# Mutating a minibinder against a Paenibacillus DUF3048 domain

The target was the DUF3048 C-terminal domain-containing protein from an unclassified Paenibacillus.

Target sequence: MPGYLFNNPDYIPADGEKAAEFSINYLLKSYKVDYKYDTKRQTYQRYVNDKPHLDLNNDNPVEAANVMVIGADHKVLDDVGRLQIDVELGGEALLFQRGQVTQGRWSREPGDVIRFVRDGKEELMYPGITHILVVPNAPSFSSHVVYGGADGTT

Starting binder: PLRVKLPKLAPGVSLFLPVPDPDGDIKDITLSVPEDSDDPDDVEIEVLLDADHTVEVERDDDGDYEVTIS

All structures and binding outcomes here were computed, and none was measured experimentally.

## Round 1

The predicted outcome of Leu2Ser + Pro7Gln + Gly12Thr was a large loss of binding. Originally, binder Leu2 lay against target Leu83, Pro7 nestled among target Val87, Arg108 and Ile114, and Gly12 made backbone hydrogen bonds with target Thr130. The variant could not be placed reliably, so harm from replacing nonpolar residues with polar ones was only an inference.

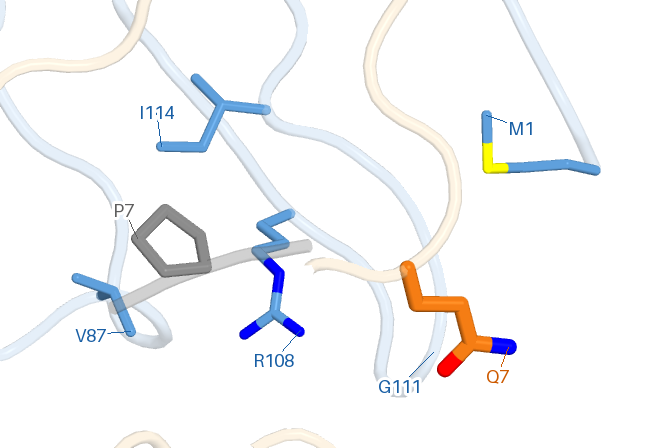
Pro7Gln overlaid on the earlier pose near target Val87, Arg108 and Ile114, with the old side chain gray, the new one orange and target residues blue. Only one of the repeated predictions is pictured each time, with dashes for its possible hydrogen bonds; some don't hold up in repeat predictions, and the text doesn't count them.

## Round 2

Pro7Glu + Lys8Pro + Glu46Leu was predicted to fall far short of the working design, still the starting binder. No trustworthy complex emerged. Binder Lys8 had hydrogen-bonded to the backbone of target Gly111, and Glu46 had touched target Leu56. Putting a charge in binder Pro7's largely nonpolar niche while stiffening its neighbor may have disrupted the loop.

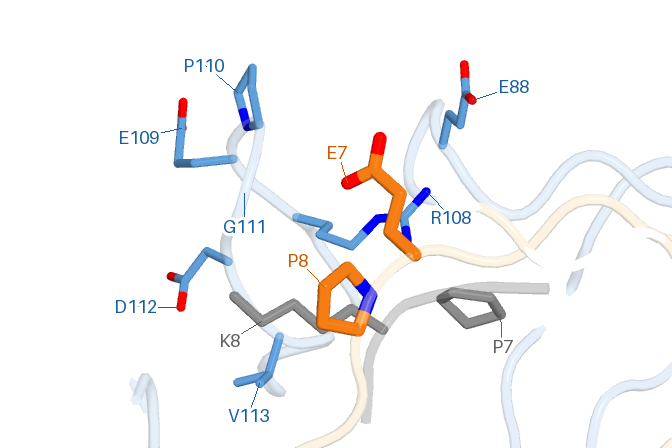
Pro7Glu + Lys8Pro near target Arg108, Gly111 and Asp112.

## Round 3

With Ala10Pro + Glu35Asp + Pro40Asp, the target was expected to find an essentially unchanged partner. Binder Pro10 kept target Tyr4 and added Val113, Asp35 still met target Ile129, and Asp40 leaned on target Met1, which proline had only grazed. These small loop gains brought no clear benefit and were not kept.

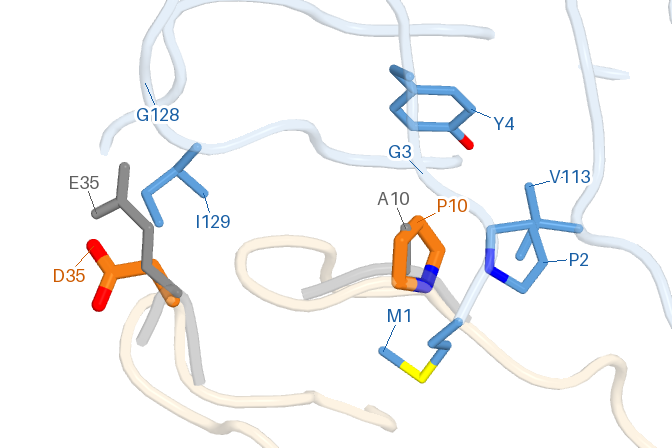
Ala10Pro + Glu35Asp near target Tyr4, Val113 and Ile129.

## Round 4

As a result of Leu17Thr + Pro18Asn + Pro40Asp, predicted affinity was about the same. The smaller binder Thr17 held target Val134 but lost Ile85, Asn18 retained target Tyr26 and Tyr31, and Asp40 made no lasting contact. Binder Pro20 shifted from target Leu28 to Leu83. The strand apparently tolerated these polar residues, but the working design stayed.

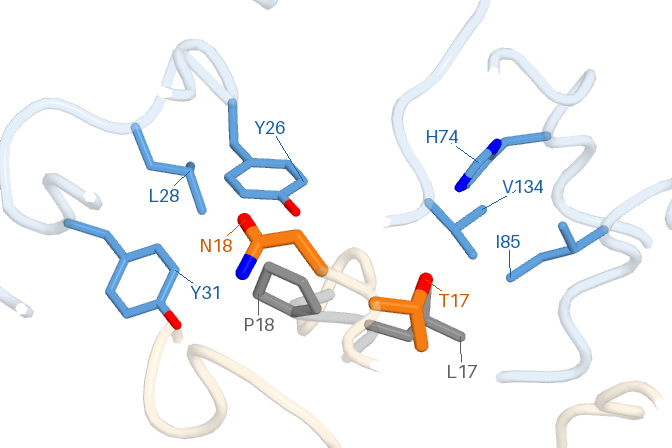
Pro18Asn + Leu17Thr near target Tyr26, Tyr31, Ile85 and Val134.

## Round 5

The Phe16Glu + Asp28Asn + Glu35Gln variant showed roughly unchanged predicted binding. Binder Phe16 had rested on target Arg46, His131 and Leu133, whereas glutamate formed a salt bridge with Arg46 and hydrogen bonds with target Tyr26 and Tyr31. Both new amides preserved their predecessors' contacts. Packing lost at binder positions 18 to 20 may have offset the polar gains, and the set was dropped.

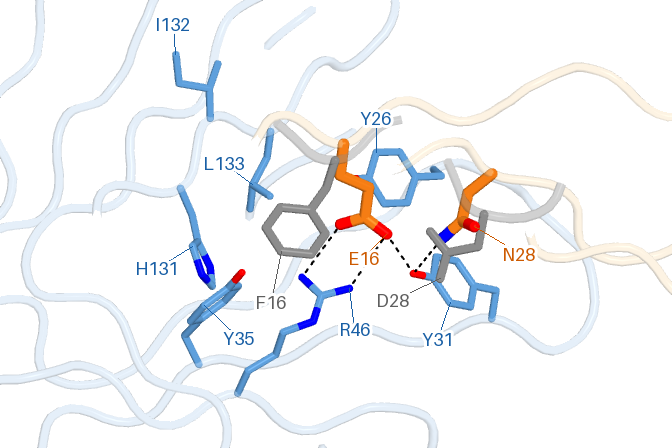
Phe16Glu + Asp28Asn near target Tyr26, Tyr31 and Arg46.

## Round 6

In predicted binding, Pro7Ser + Leu17Ile + Asp64Glu was impaired. Binder Ser7 kept target Arg108 but gave up Val87 and Ile114, Ile17 only brushed target Ile85 and Val134, and Glu64 lost aspartate's salt bridge to target Arg108. All three positions lost contact, so none could be blamed alone.

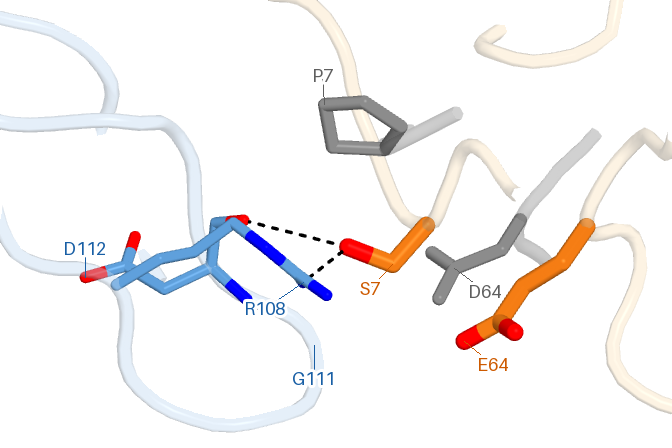
Pro7Ser + Asp64Glu near target Arg108, with the old binder overlaid on the new pose.

## Round 7

The computed outcome of Pro7Gly + Ser14Glu + Phe16Leu was a severe loss, with no dependable binding geometry. Glycine removed the binder ring that had fitted against target Val87 and Ile114. The other mutations fell in the strand paired with target Thr130, Ile132 and Val134. Every set replacing binder Pro7 had fared badly, suggesting an anchoring role, though it was never changed alone.

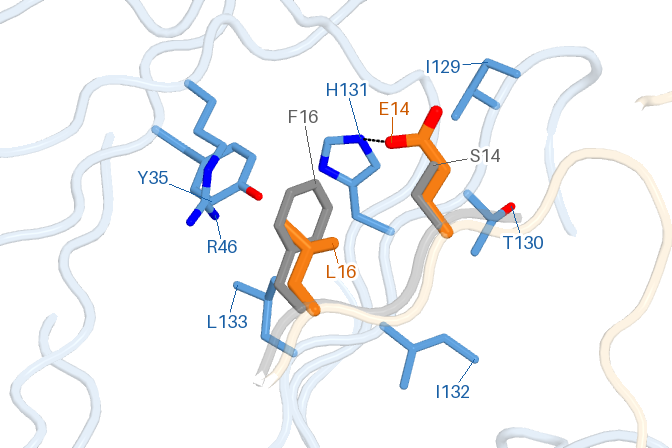
Phe16Leu + Ser14Glu near target Arg46, Thr130, His131 and Leu133.

## Round 8

Pro1Phe + Leu15Val + Leu48Phe was predicted to underperform the working design. Binder Phe1 settled against target Arg82, and Phe48 retained target Leu56. The shorter Val15 reached target Ile132 but no longer Val134, and binder Arg3 lost its backbone hydrogen bond to target Gly81. Thinner packing and frayed strand pairing were both plausible causes.

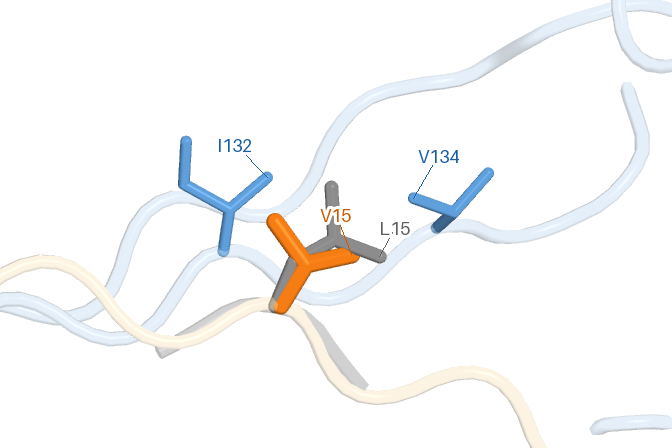
Leu15Val beside target Ile132 and Val134.

## Round 9

Pro18Phe + Pro20Tyr + Glu46Trp was expected to leave the binder about as tight a partner as before. Binder Phe18 met the same target Tyr26 and Tyr31 as proline, Trp46 stayed on target Leu56, and Tyr20 lost target Leu28 without finding a replacement. The added aromatic bulk reached nothing new and was not retained.

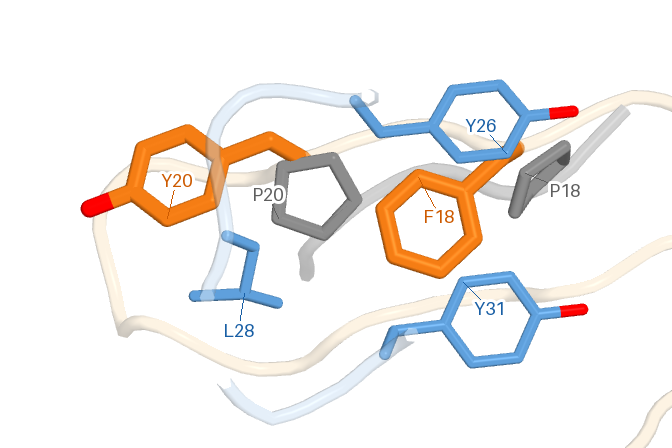
Pro18Phe + Pro20Tyr near target Tyr26, Leu28 and Tyr31.

## Round 10

Following Pro11Ile + Pro18Ile + Val19Met, computed affinity neither clearly rose nor fell. Binder Ile11 let go of target Met1, while Ile18 kept target Tyr26 and Tyr31 and Met19 kept target Leu83. These nonpolar swaps seemed to offer nothing extra, and the starting binder remained the working design.

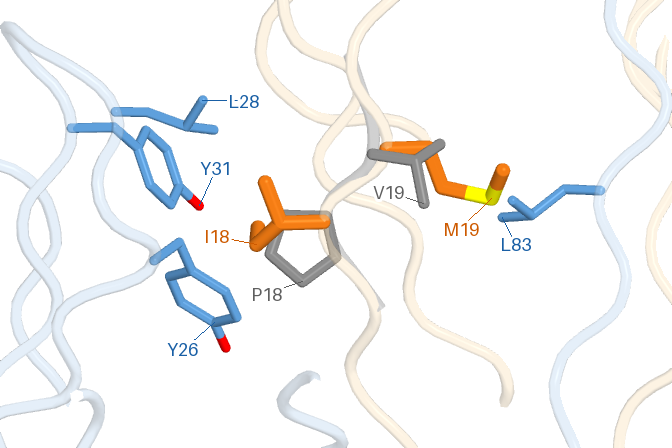
Pro18Ile + Val19Met near target Tyr26, Tyr31 and Leu83.

## Round 11

The Phe16Glu + Pro18Glu + Thr30Trp variant showed better predicted binding and became the working design. Binder Glu16 again bonded to target Arg46, Tyr26 and Tyr31. Glu18 hydrogen-bonded to the backbone of target Leu27 and Leu28, which proline had not done. On the adjacent binder strand, Trp30 covered target Arg46, Val62 and His131, where threonine had made no stable contact.

Since Phe16Glu had brought no net gain in round 5, its new companions probably mattered. Tryptophan may have taken over the surface phenylalanine vacated, letting polar bonds and aromatic packing coexist.

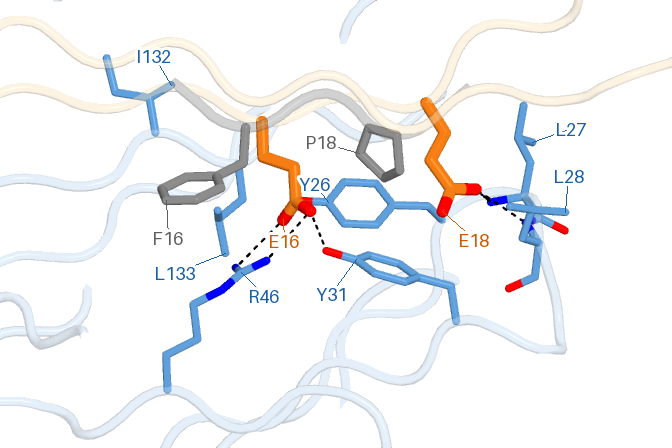
Phe16Glu + Pro18Glu near target Tyr26, Leu27, Leu28, Tyr31 and Arg46.

## Round 12

For modelled binding, Ala10Leu + Ser14Ala + Ile45Val was an improvement, and all three were carried forward. Binder Ala10 had only skimmed target Gly3 and Val113, but leucine packed against both and against Tyr4. Ala14 preserved the backbone bonds to target Thr130 and Ile132, and binder position 45 stayed off the interface. Fuller nonpolar packing by Leu10 was the most visible explanation, though it was not isolated.

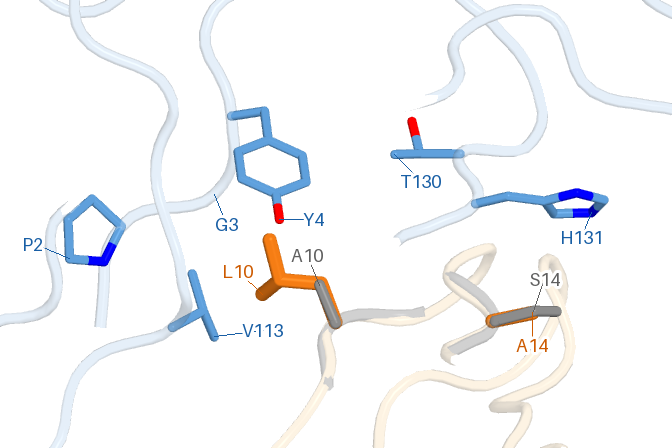
Ala10Leu + Ser14Ala near target Gly3, Tyr4, Val113 and Thr130.

## Round 13

The predicted effect of Glu16Ile + Glu18Pro + Trp30Phe was a large loss. Binder Ile16 packed against target Arg46, His131 and Leu133 but could form neither the salt bridge nor the tyrosine hydrogen bonds. Pro18 lost the bonds to target Leu27 and Leu28, and the smaller Phe30 no longer reached target Arg46. Nonpolar contact apparently could not replace that polar network.

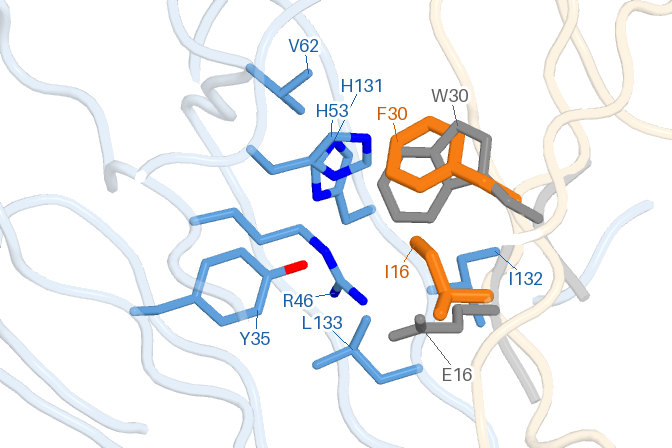
Glu16Ile + Trp30Phe near target Arg46, His53, Val62 and His131.

## Round 14

Leu17Thr + Pro20Phe + Asp28Asn was predicted to outperform the working design and replaced it. Binder Thr17 touched target Ile85 and Val134 and added a hydrogen bond to His74, which also bonded to the backbone of binder Glu18. Phe20 kept target Leu27 and traded Leu83 for His74 and Val76, while Asn28 stayed on target Tyr31.

Thr17 had not made this hydrogen bond in round 4, nor had Tyr20 found this patch in round 9. The gain therefore seemed to depend on the surrounding residues.

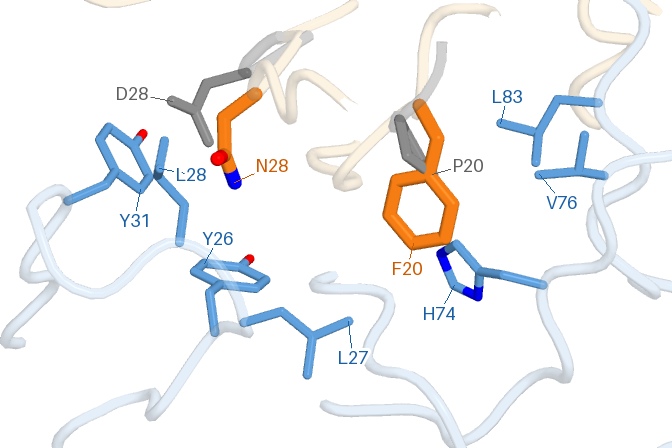
Pro20Phe + Asp28Asn near target Leu27, Tyr31, His74 and Val76.

## Round 15

With Leu2Gln + Glu16Ile + Trp30Gln, the target was expected to find a looser partner. Binder Gln2 met target Arg82, where leucine had lightly touched Gly81 and Leu83. Ile16 again lacked glutamate's side-chain bonds, and Gln30 merely grazed target His53, abandoning Arg46, Val62 and His131. Binder Glu18 was still present, so it did not appear sufficient to offset these changes.

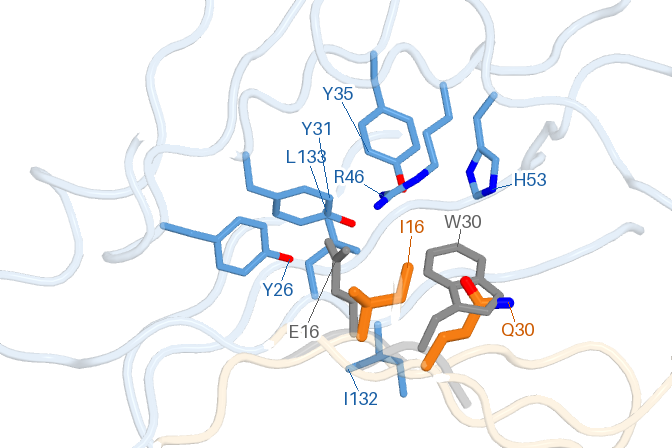
Glu16Ile + Trp30Gln near target Tyr26, Tyr31, Arg46 and His53.

## Round 16

As a result of Leu15Phe + Glu16Lys + Glu35Arg, predicted affinity dropped sharply. Binder Phe15 added contact with target Ile114, and Arg35 with target Gly128. Lys16, however, put a positive charge beside target Arg46 and lost the hydrogen bonds to target Tyr26 and Tyr31. Turning a salt bridge into repulsion was the likeliest cause, although binder Thr17 also lost its bond to target His74.

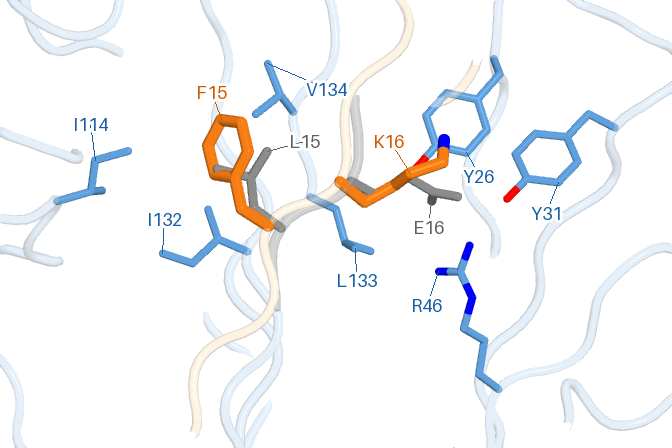
Glu16Lys + Leu15Phe near target Tyr31, Arg46, Ile114 and Val134.

## Round 17

The Val19Trp + Pro22Ala + Leu49Met variant showed much poorer predicted binding. Binder Trp19 still met target Leu83, but Ala22 scarcely reached the target's Asp79, Val80 and Gly81, against which proline had sat. Met49 lost target Tyr31, and binder Phe20 lost target His74. A bulky tryptophan and a more flexible loop may have unsettled this end of the strand.

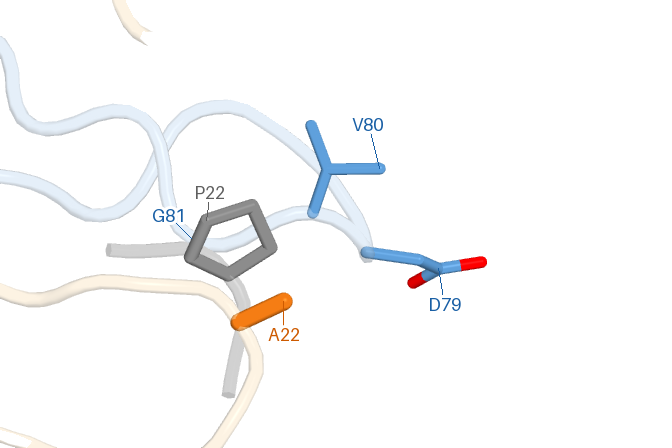
Pro22Ala beside target Asp79, Val80 and Gly81.

## The resulting design

The best design was that of round 14, combining the mutations of rounds 11, 12 and 14. It was predicted to bind far better than the starting binder, with a confidently modelled interface.

Final binder: PLRVKLPKLLPGVALETEVFDPDGDIKNIWLSVPEDSDDPDDVEVEVLLDADHTVEVERDDDGDYEVTIS

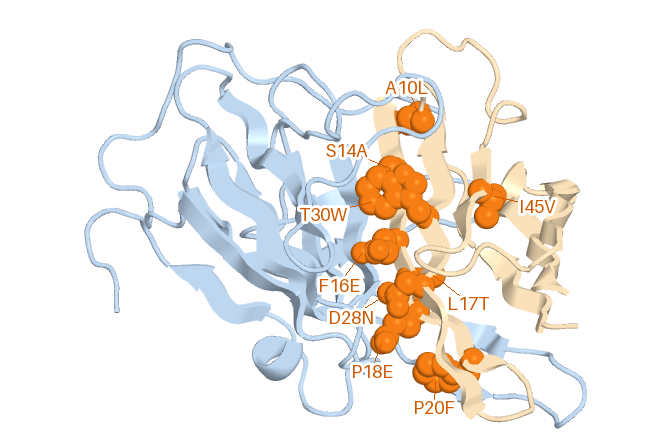
The whole final complex, with the target pale blue, the binder pale orange and side chains differing from the start as orange spheres.

## What this target wants from a binder

The predictions favored backbone pairing of binder positions 12, 14 and 16 with target Thr130, Ile132 and Val134, and of binder Arg3 with target Gly81 and Leu83. Nonpolar binder side chains supported this frame: Pro7 at target Val87 and Ile114, Leu10 at target Tyr4 and Val113, Leu15 at target Ile132 and Val134, and Pro22 against the target's Asp79 to Gly81 loop.

They also favored polar bonds flanked by aromatic packing. On the binder, this meant Glu16 for target Arg46, Tyr26 and Tyr31, Thr17 for target His74, and Glu18 for the target's Leu27 and Leu28 backbone. Binder Trp30 covered target Arg46, His53, Val62 and His131, and Phe20 covered target Leu27, His74 and Val76.

The predictions argued against replacing binder Pro7, placing a positive charge at 16, or removing Glu16 while shrinking Trp30. Shortening Leu15 and pairing a bulky residue at 19 with loss of Pro22 also looked unfavorable. Because mutations always came in sets, these preferences were better supported as combinations than as single-residue rules.